Researcher: The target is acyl carrier protein from Streptomyces.

Target sequence: MSAMYDRLVDLLVDRFEVDRSEIGPDTRFEDLDMDSLFLVELLLVIQSEFKVDIAEDAATPGDTITAVAELIARESAPAATATTAERA

Starting minibinder: MSDAEIHERMVELYNAMIELIEEIGRYVHHHPSHHHRHHLEEIGRREREFLRTYRRYMGNPGLPVEEKQALQLEALRLYNLAKMEFREIRRQ

Modelled complex:
């Protein structure tokens, strides 16, 4: 699992008190009883903690933990990735 | 956010909090347990804080948009904290 996935799981456990045993890569936020309002706050916390710019509607409760970790990694803009620029 | 978008979110949060409190009441009525007390006390504190925040927002329409947004974010946080406490009740 990616480092970003692990950081996101740590955030859910530490800041939102989610039981680590309930979280897997295919777990959806709605499986954790997280509604759209929960995701609004989660995405704001992610922006602050990970220093990324993510729209509040970038994720839905039907998204998996992995999908959001991939979103964070993409928006963190690692140095010098020309592949992302070409596809934009 | 615009003033109108902040207002819409505040109304949405108020309705969501009312629905949450009603849902919690139904749940604990049908699932009585001495383990709920601490969580219910915490939920009550969050609800009271939420209502104070909501009333400050509604009673001060002339606040700068940045302060209105801060009140909306605090209300959002308080709603989500209450919801997580309810999640803990259901896991007991």
């Amino acid at each position: 699992m990616s480092a970003m996935y692990d950081r996101l799981v740590d955030l859910l456990v530490d800041r939102f008190e989610v039981d680590r045993s309930e979280i897997g890569p295919d777990t959806r936020f709605e499986d954790l009883d997280m509604d759209s309002l929960f995701l609004v706050e989660l995405l704001l916390v992610i922006q602050s903690e990970f220093k990324v710019d993510i729209a509040e509607d970038a994720a839905t409760p039907g998204d998996t933990i992995t999908a959001v970790a991939e979103l964070i990694a993409r928006e963190s803009a690692p140095a010098a990735t020309a592949t992302t620029a070409e596809r934009a | 956010m615009s003033d109108a978008e902040i207002h819409e979110r505040m109304v949405e949060l108020y309705n969501a909090m009312i629905e949450l409190i009603e849902e919690i009441g139904r749940y604990v009525h049908h699932h009585p347990s001495h383990h709920h007390r601490h969580h219910l006390e915490e939920i009550g504190r969050r609800e009271r804080e939420f209502l104070r925040t909501y009333r400050r927002y509604m009673g001060n329409p002339g606040l700068p948009v940045e302060e209105k947004q801060a009140l909306q974010l605090e209300a959002l946080r308080l709603y989500n904290l209450a919801k997580m406490e309810f999640r803990e009740i259901r896991r007991q």

Modeller: Every structure here, and the effect of every change, is inferred from computed predictions rather than measured.

Researcher: What does R77A do, in the binder's third helix?

Modeller: Predicted binding is much weaker. Arg77 rests against the target's Glu41, and with alanine the binder has no reliable placement. Losing a long, positive side chain beside that acid is the likely cost. The starting design remains the incumbent, the best so far and the basis for further changes.

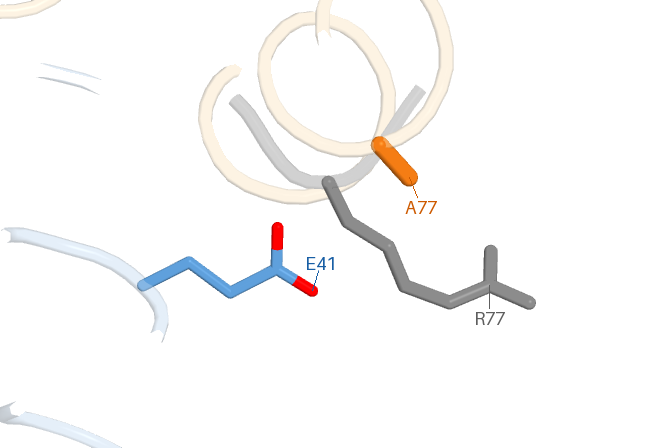
R77A beside target Glu41, with the old side chain gray, the new one orange and the target's residues blue. Here and below, any dashes link polar atoms that lie close in one sampled model; the discussion ignores those that don't recur across predictions.

Researcher: And R91K, near the end of that helix?

Modeller: It strengthens predicted binding and joins the incumbent. Arg91 forms a salt bridge with target Asp19, whereas lysine pairs with target Glu22. The charge is the same, so the shorter side chain may simply find a better-placed partner.

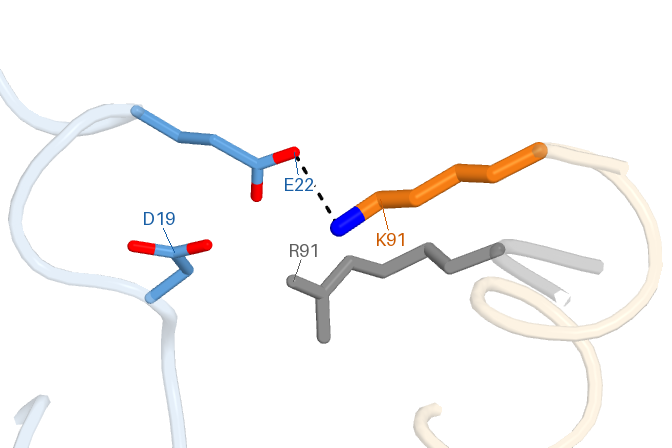
R91K with target Asp19 and Glu22.

Researcher: What about E5R, R9L and N80R together?

Modeller: Binding is predicted to be stronger, and all three carry forward. Asn80 hydrogen-bonds to the target's backbone and Glu41; Arg80 instead makes a salt bridge to Glu41 and lies against target Phe16 as well as Phe38. In the first helix, Leu9 still meets target Val40 but gives up a salt bridge to target Glu56, while position 5 has no lasting contact either way. Binder Leu73 also gains contact with target Glu41 and Leu44. Arginine plausibly suits this aromatic and acidic patch, but no single change can take the credit.

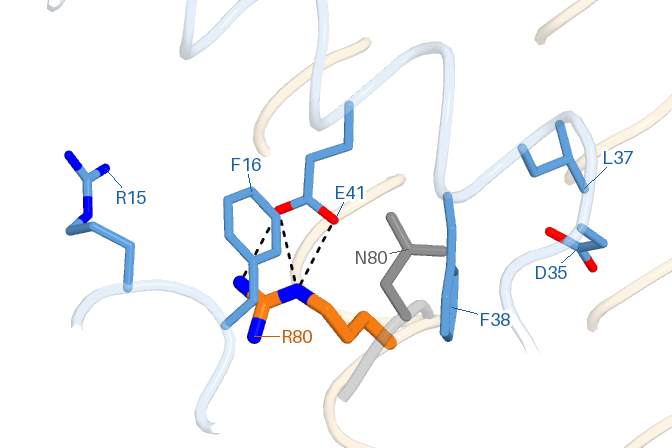
N80R among target Phe16, Leu37, Phe38 and Glu41.

Researcher: How does the mutant with E12H, A16F and Q69L fare?

Modeller: Its predicted binding is weaker. Phe16 on the binder presses on target Leu37, which alanine only grazes, but His12 loses the glutamate's contact with that same leucine. Leu69 drops a faint contact with target Leu44, and binder Leu9 leaves target Val40. The added ring apparently cannot offset these losses.

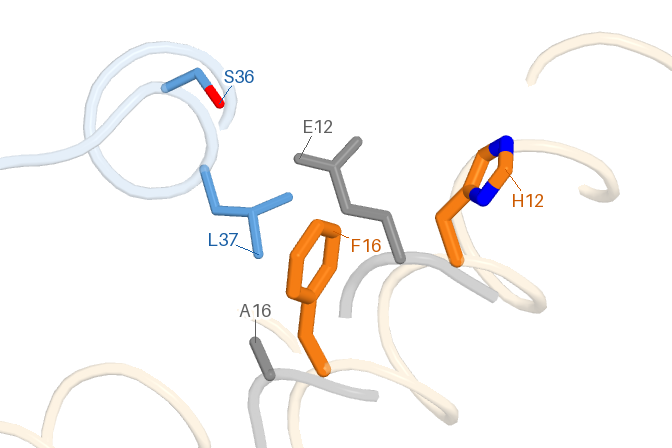
A16F and E12H near target Ser36 and Leu37.

Researcher: What happens with L73E, L76I and R77H?

Modeller: Modelled binding weakens sharply, with no dependable bound arrangement. In the incumbent, Leu73 and Leu76 between them cover target Leu37, Val40, Glu41 and Leu44, while Arg77 only brushes Glu41. Glu73 could repel that acid, and isoleucine's branching could spoil the fit, though the changes cannot be separated.

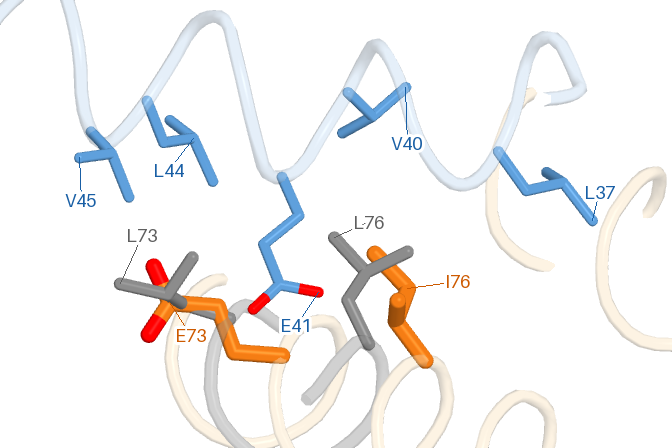
L76I and L73E with target Leu37, Val40, Glu41 and Leu44.

Researcher: And M1H, Y79V and M84H?

Modeller: This mutant is predicted to bind far more weakly, and its placement is uncertain. The incumbent's Met1 touches target Glu56, and its Met84 touches target Glu17. Its Tyr79 hydrogen-bonds to target Asp35 while leaning on target Leu37. Valine has neither tyrosine's reach nor its hydroxyl, which may be part of the cost.

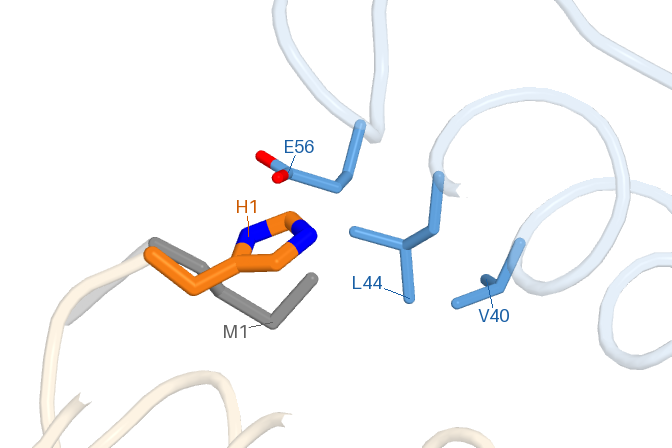
M1H, laid onto the incumbent's pose, near target Val40, Leu44 and Glu56.

Researcher: What does E12G do alone?

Modeller: It makes predicted binding much weaker. Glu12 sits against target Leu37, which glycine hardly reaches. The binder shifts: its Leu9, Leu13 and Gln72 now meet target Glu41, while its Leu73 leaves that residue, and its Met1 and Leu9 part from target Glu56 and Val40 respectively. Glutamate's carbon stem probably helps cover the leucine, and glycine may also loosen the helix.

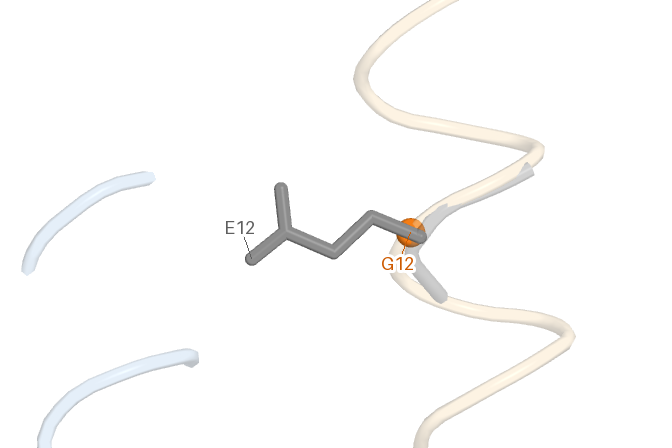
E12G, with the old binder laid onto the new pose.

Researcher: How about M1H, E12W and R77H?

Modeller: Far weaker binding is predicted, without a trustworthy arrangement to inspect. The old side chains contact target Glu56, Leu37 and, marginally, Glu41. Tryptophan might be too bulky beside Leu37, but either histidine could contribute.

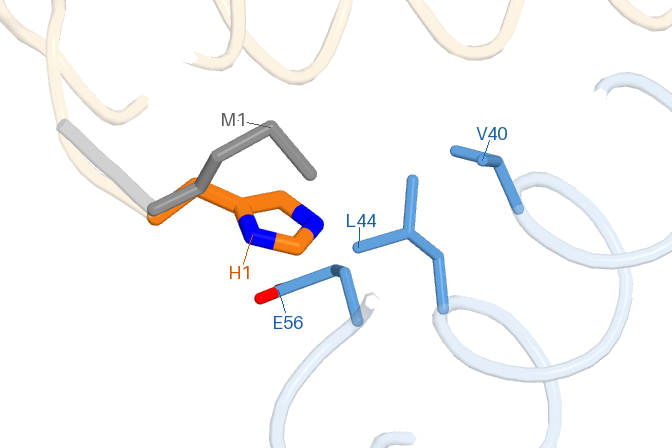
M1H in this mutant, overlaid on the incumbent's pose, with target Val40, Leu44 and Glu56.

Researcher: What comes of E19Q, L76F and K91R?

Modeller: Predicted binding weakens. Phe76 keeps leucine's partners, target Leu37, Val40 and Glu41, and adds Leu44. Binder Leu9 and Gln72 also gain contacts, but Leu73 loses target Glu41. Binder positions 19 and 91 have no persistent contact in either design. The larger ring may disturb its neighbours; touching more of the target need not mean fitting better.

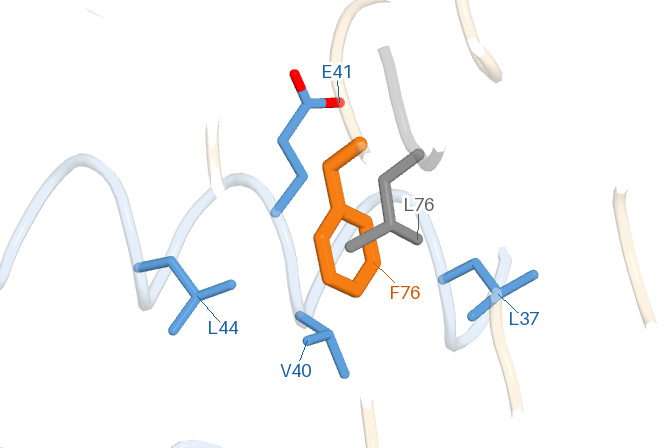
L76F against target Leu37, Val40, Glu41 and Leu44.

Researcher: And M1L, I18Q and R80N?

Modeller: Computed binding is much weaker. Asn80 still meets target Phe16 and Phe38, but a hydrogen bond replaces the salt bridge to target Glu41, and binder Leu73 loses that glutamate. Leu1 scarcely reaches target Glu56, and position 18 makes no steady contact before or after. The lost charge pair may matter in this setting, alongside the looser packing.

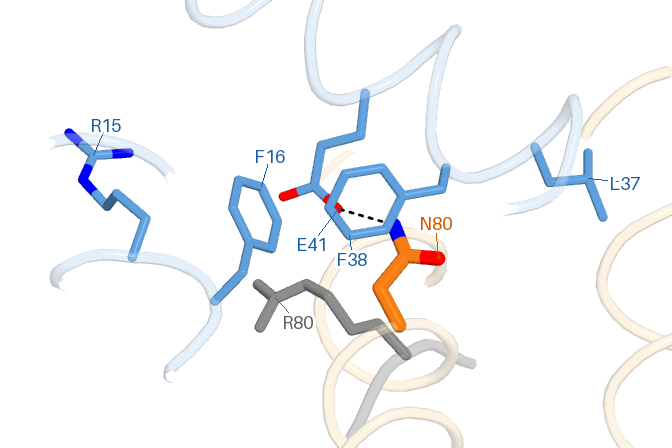
R80N with target Phe16, Phe38 and Glu41.

Researcher: What is the effect of L73R?

Modeller: A large weakening of predicted binding. Leucine touches both target Glu41 and Leu44, while arginine keeps only Leu44 and forms no salt bridge. Despite the nearby acid, this position seems to prefer a compact nonpolar side chain.

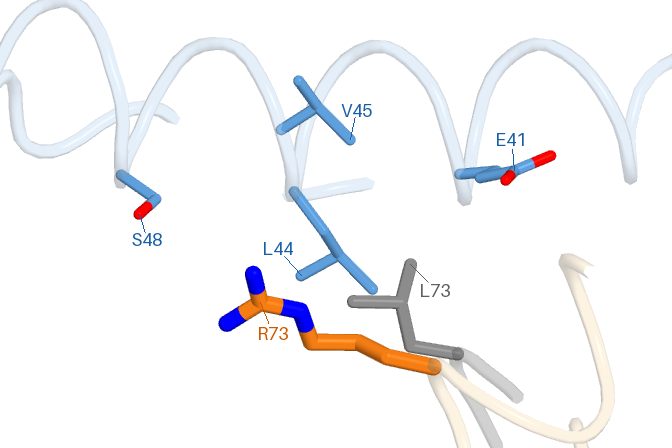
L73R near target Glu41, Leu44, Val45 and Ser48.

Researcher: And M1L by itself?

Modeller: Binding comes out weaker in the prediction. Leucine touches target Glu56 just as methionine does, but binder Leu73 loses contact with target Glu41. The local contacts do not explain that knock-on effect.

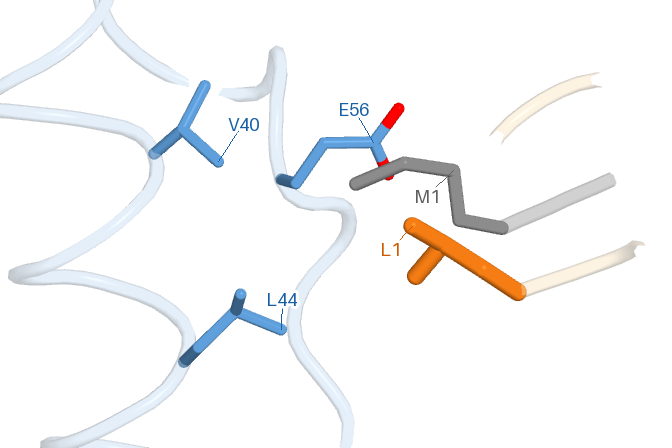
M1L beside target Val40, Leu44 and Glu56.

Researcher: What about M1N, Y79I and R80E?

Modeller: Predicted binding is far weaker, and the binder finds no convincing position. Glu80 puts a negative charge where arginine pairs with target Glu41, so repulsion is plausible. Isoleucine also cannot make Tyr79's hydrogen bond to target Asp35, and Asn1 replaces the methionine lying against target Glu56.

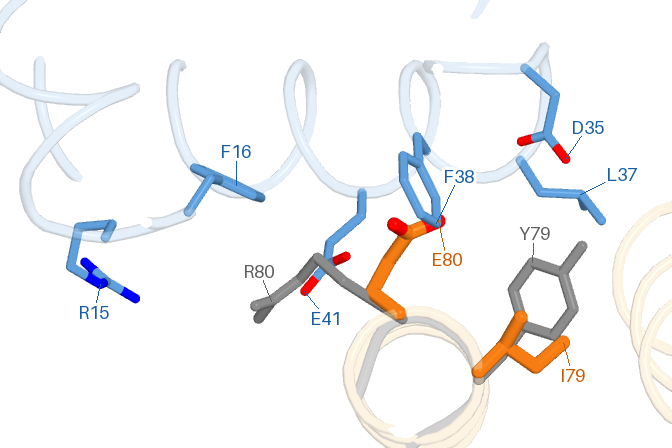
R80E and Y79I, laid onto the incumbent's pose, with target Asp35, Leu37, Phe38 and Glu41.

Researcher: How does R80L compare with the incumbent?

Modeller: It is expected to bind much more weakly. Leucine keeps target Phe38 but loses the salt bridge to Glu41, settling by target Asp33 and Met34 as the binder shifts. Binder Leu73 moves from target Glu41 and Leu44 to Phe16. A polar link from position 80 to Glu41 seems to help hold the helix in register.

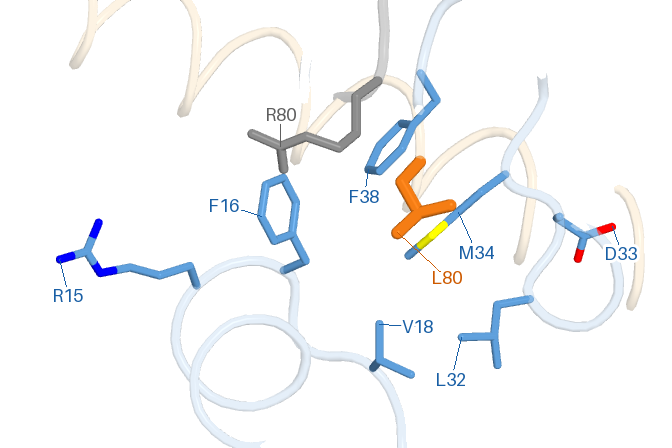
R80L among target Phe16, Asp33, Met34 and Phe38.

Researcher: What happens with Q72L, R77H and R80N?

Modeller: Predicted binding is much stronger, and this mutant becomes the incumbent. Where Arg77 only skims target Glu41, His77 hydrogen-bonds to it through both side chain and backbone, and nestles against target Arg15 and Phe16. Asn80 keeps target Phe38 and trades the salt bridge to Glu41 for a hydrogen bond. Leu72 loses glutamine's faint contacts, while binder Met84 gains target Met34 and binder Arg87 gains target Leu32.

R77H and R80N each appear separately in mutants with much weaker predicted binding. Perhaps the smaller Asn80 leaves room for histidine beside target Phe16, but those mutants carry other changes, and Q72L may contribute here.

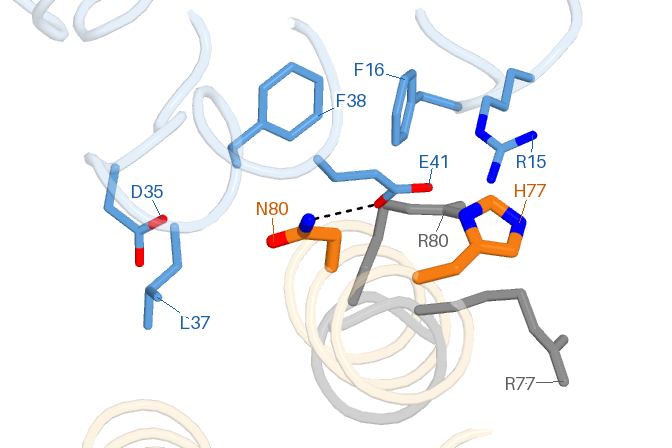
R80N and R77H with target Arg15, Phe16, Phe38 and Glu41.

Researcher: And M1D, Q69L and L76N?

Modeller: Together they weaken predicted binding. Asn76 hydrogen-bonds to the target's backbone and still touches Glu41, but gives up leucine's packing against target Leu37 and Val40. Asp1 loses target Glu56, and position 69 stays marginal. A polar side chain is probably a poor cover for that greasy patch, though Asp1 may share the blame.

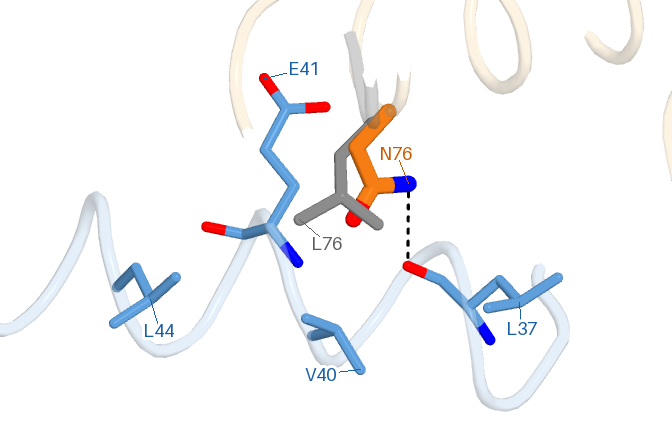
L76N beside target Leu37, Val40, Glu41 and Leu44.

Researcher: What do L76R, H77R and Y79R do?

Modeller: Modelled binding becomes far weaker, with no well-defined complex. The changes replace Leu76's nonpolar surface, His77's ring beside target Glu41, and the Tyr79 hydroxyl that bonds to target Asp35. Acidic as the target is, clustered arginines probably fit poorly around its Leu37 and Val40.

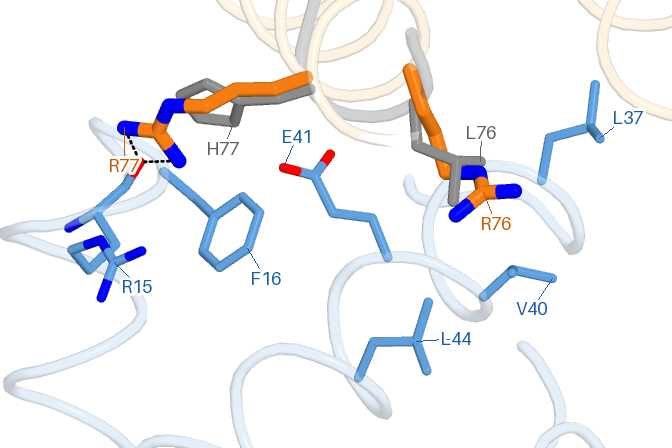
L76R and H77R with target Phe16, Leu37, Val40 and Glu41.

Researcher: How about R5E, N80D and R87G?

Modeller: The prediction is much weaker binding. The incumbent's Arg5 forms a salt bridge with target Glu56, so Glu5 now faces a like charge. Asp80 keeps target Phe38 but brings its charge close to target Asp35 and Glu41. Gly87 loses arginine's salt bridges to target Glu22 and Asp33 and its hydrogen bond to the backbone of target Leu32. Binder Met84 and Lys91 lose contacts too. All three changes plausibly worsen the charge match.

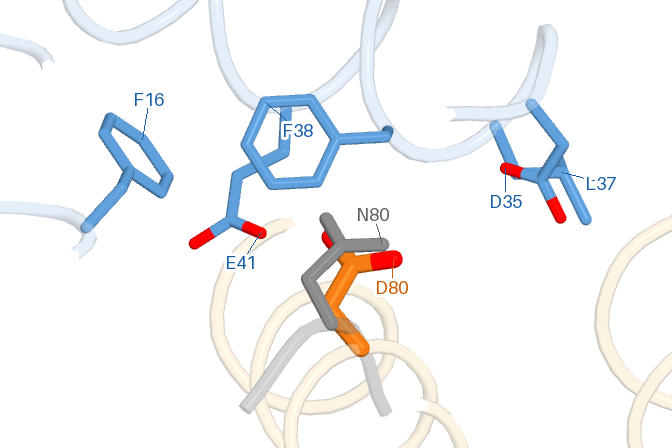
N80D near target Asp35, Phe38 and Glu41.

Researcher: Which design is best overall?

Modeller: The one carrying E5R, R9L, Q72L, R77H and R91K, with Asn80 as in the start. Its predicted binding is much stronger than the starting design's, and its interface is confidently modelled.

Its sequence: MSDARIHELMVELYNAMIELIEEIGRYVHHHPSHHHRHHLEEIGRREREFLRTYRRYMGNPGLPVEEKQALLLEALHLYNLAKMEFREIRKQ

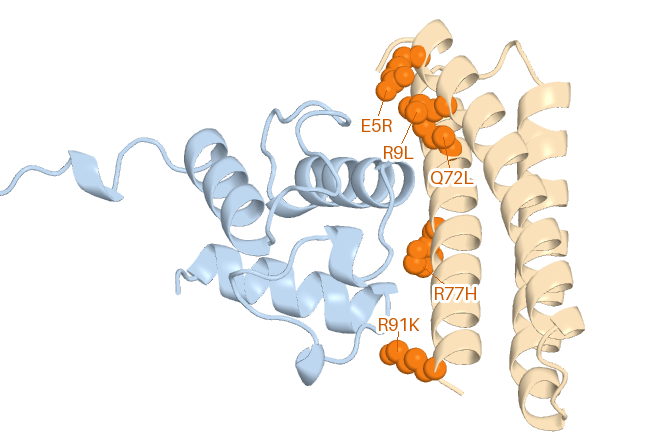
The whole final complex, with the target pale blue, the binder pale orange and side chains that differ from the start as orange spheres.

Researcher: What does this target want from a binder?

Modeller: The predictions favor an interface carried mainly by the third helix. Binder Leu73 and Leu76 cover the target's stretch from Leu37 to Leu44, supported by binder Leu9, Glu12 and Leu13. His77 and Asn80 together hydrogen-bond to target Glu41 while touching its neighbouring phenylalanines, and binder Tyr79 links target Asp35 and Leu37. Binder Leu81 and Met84 add nonpolar contacts with target Phe16 and Met34.

Around that centre they favor positive side chains: binder Arg5, Lys83, Arg87, Arg90 and Lys91 pair with the target's Glu56, Asp35, Asp33 and Glu22. Methionine is preferred to leucine at position 1.

Single changes argue against glycine at 12, arginine at 73, alanine at 77 and leucine at 80. Less directly, combined changes argue against acids at 5, 73 or 80 and against replacing Leu76, Tyr79 or Arg87. Positions 77 and 80 are best judged as a pair, since the side chain favored at one appears to depend on the other.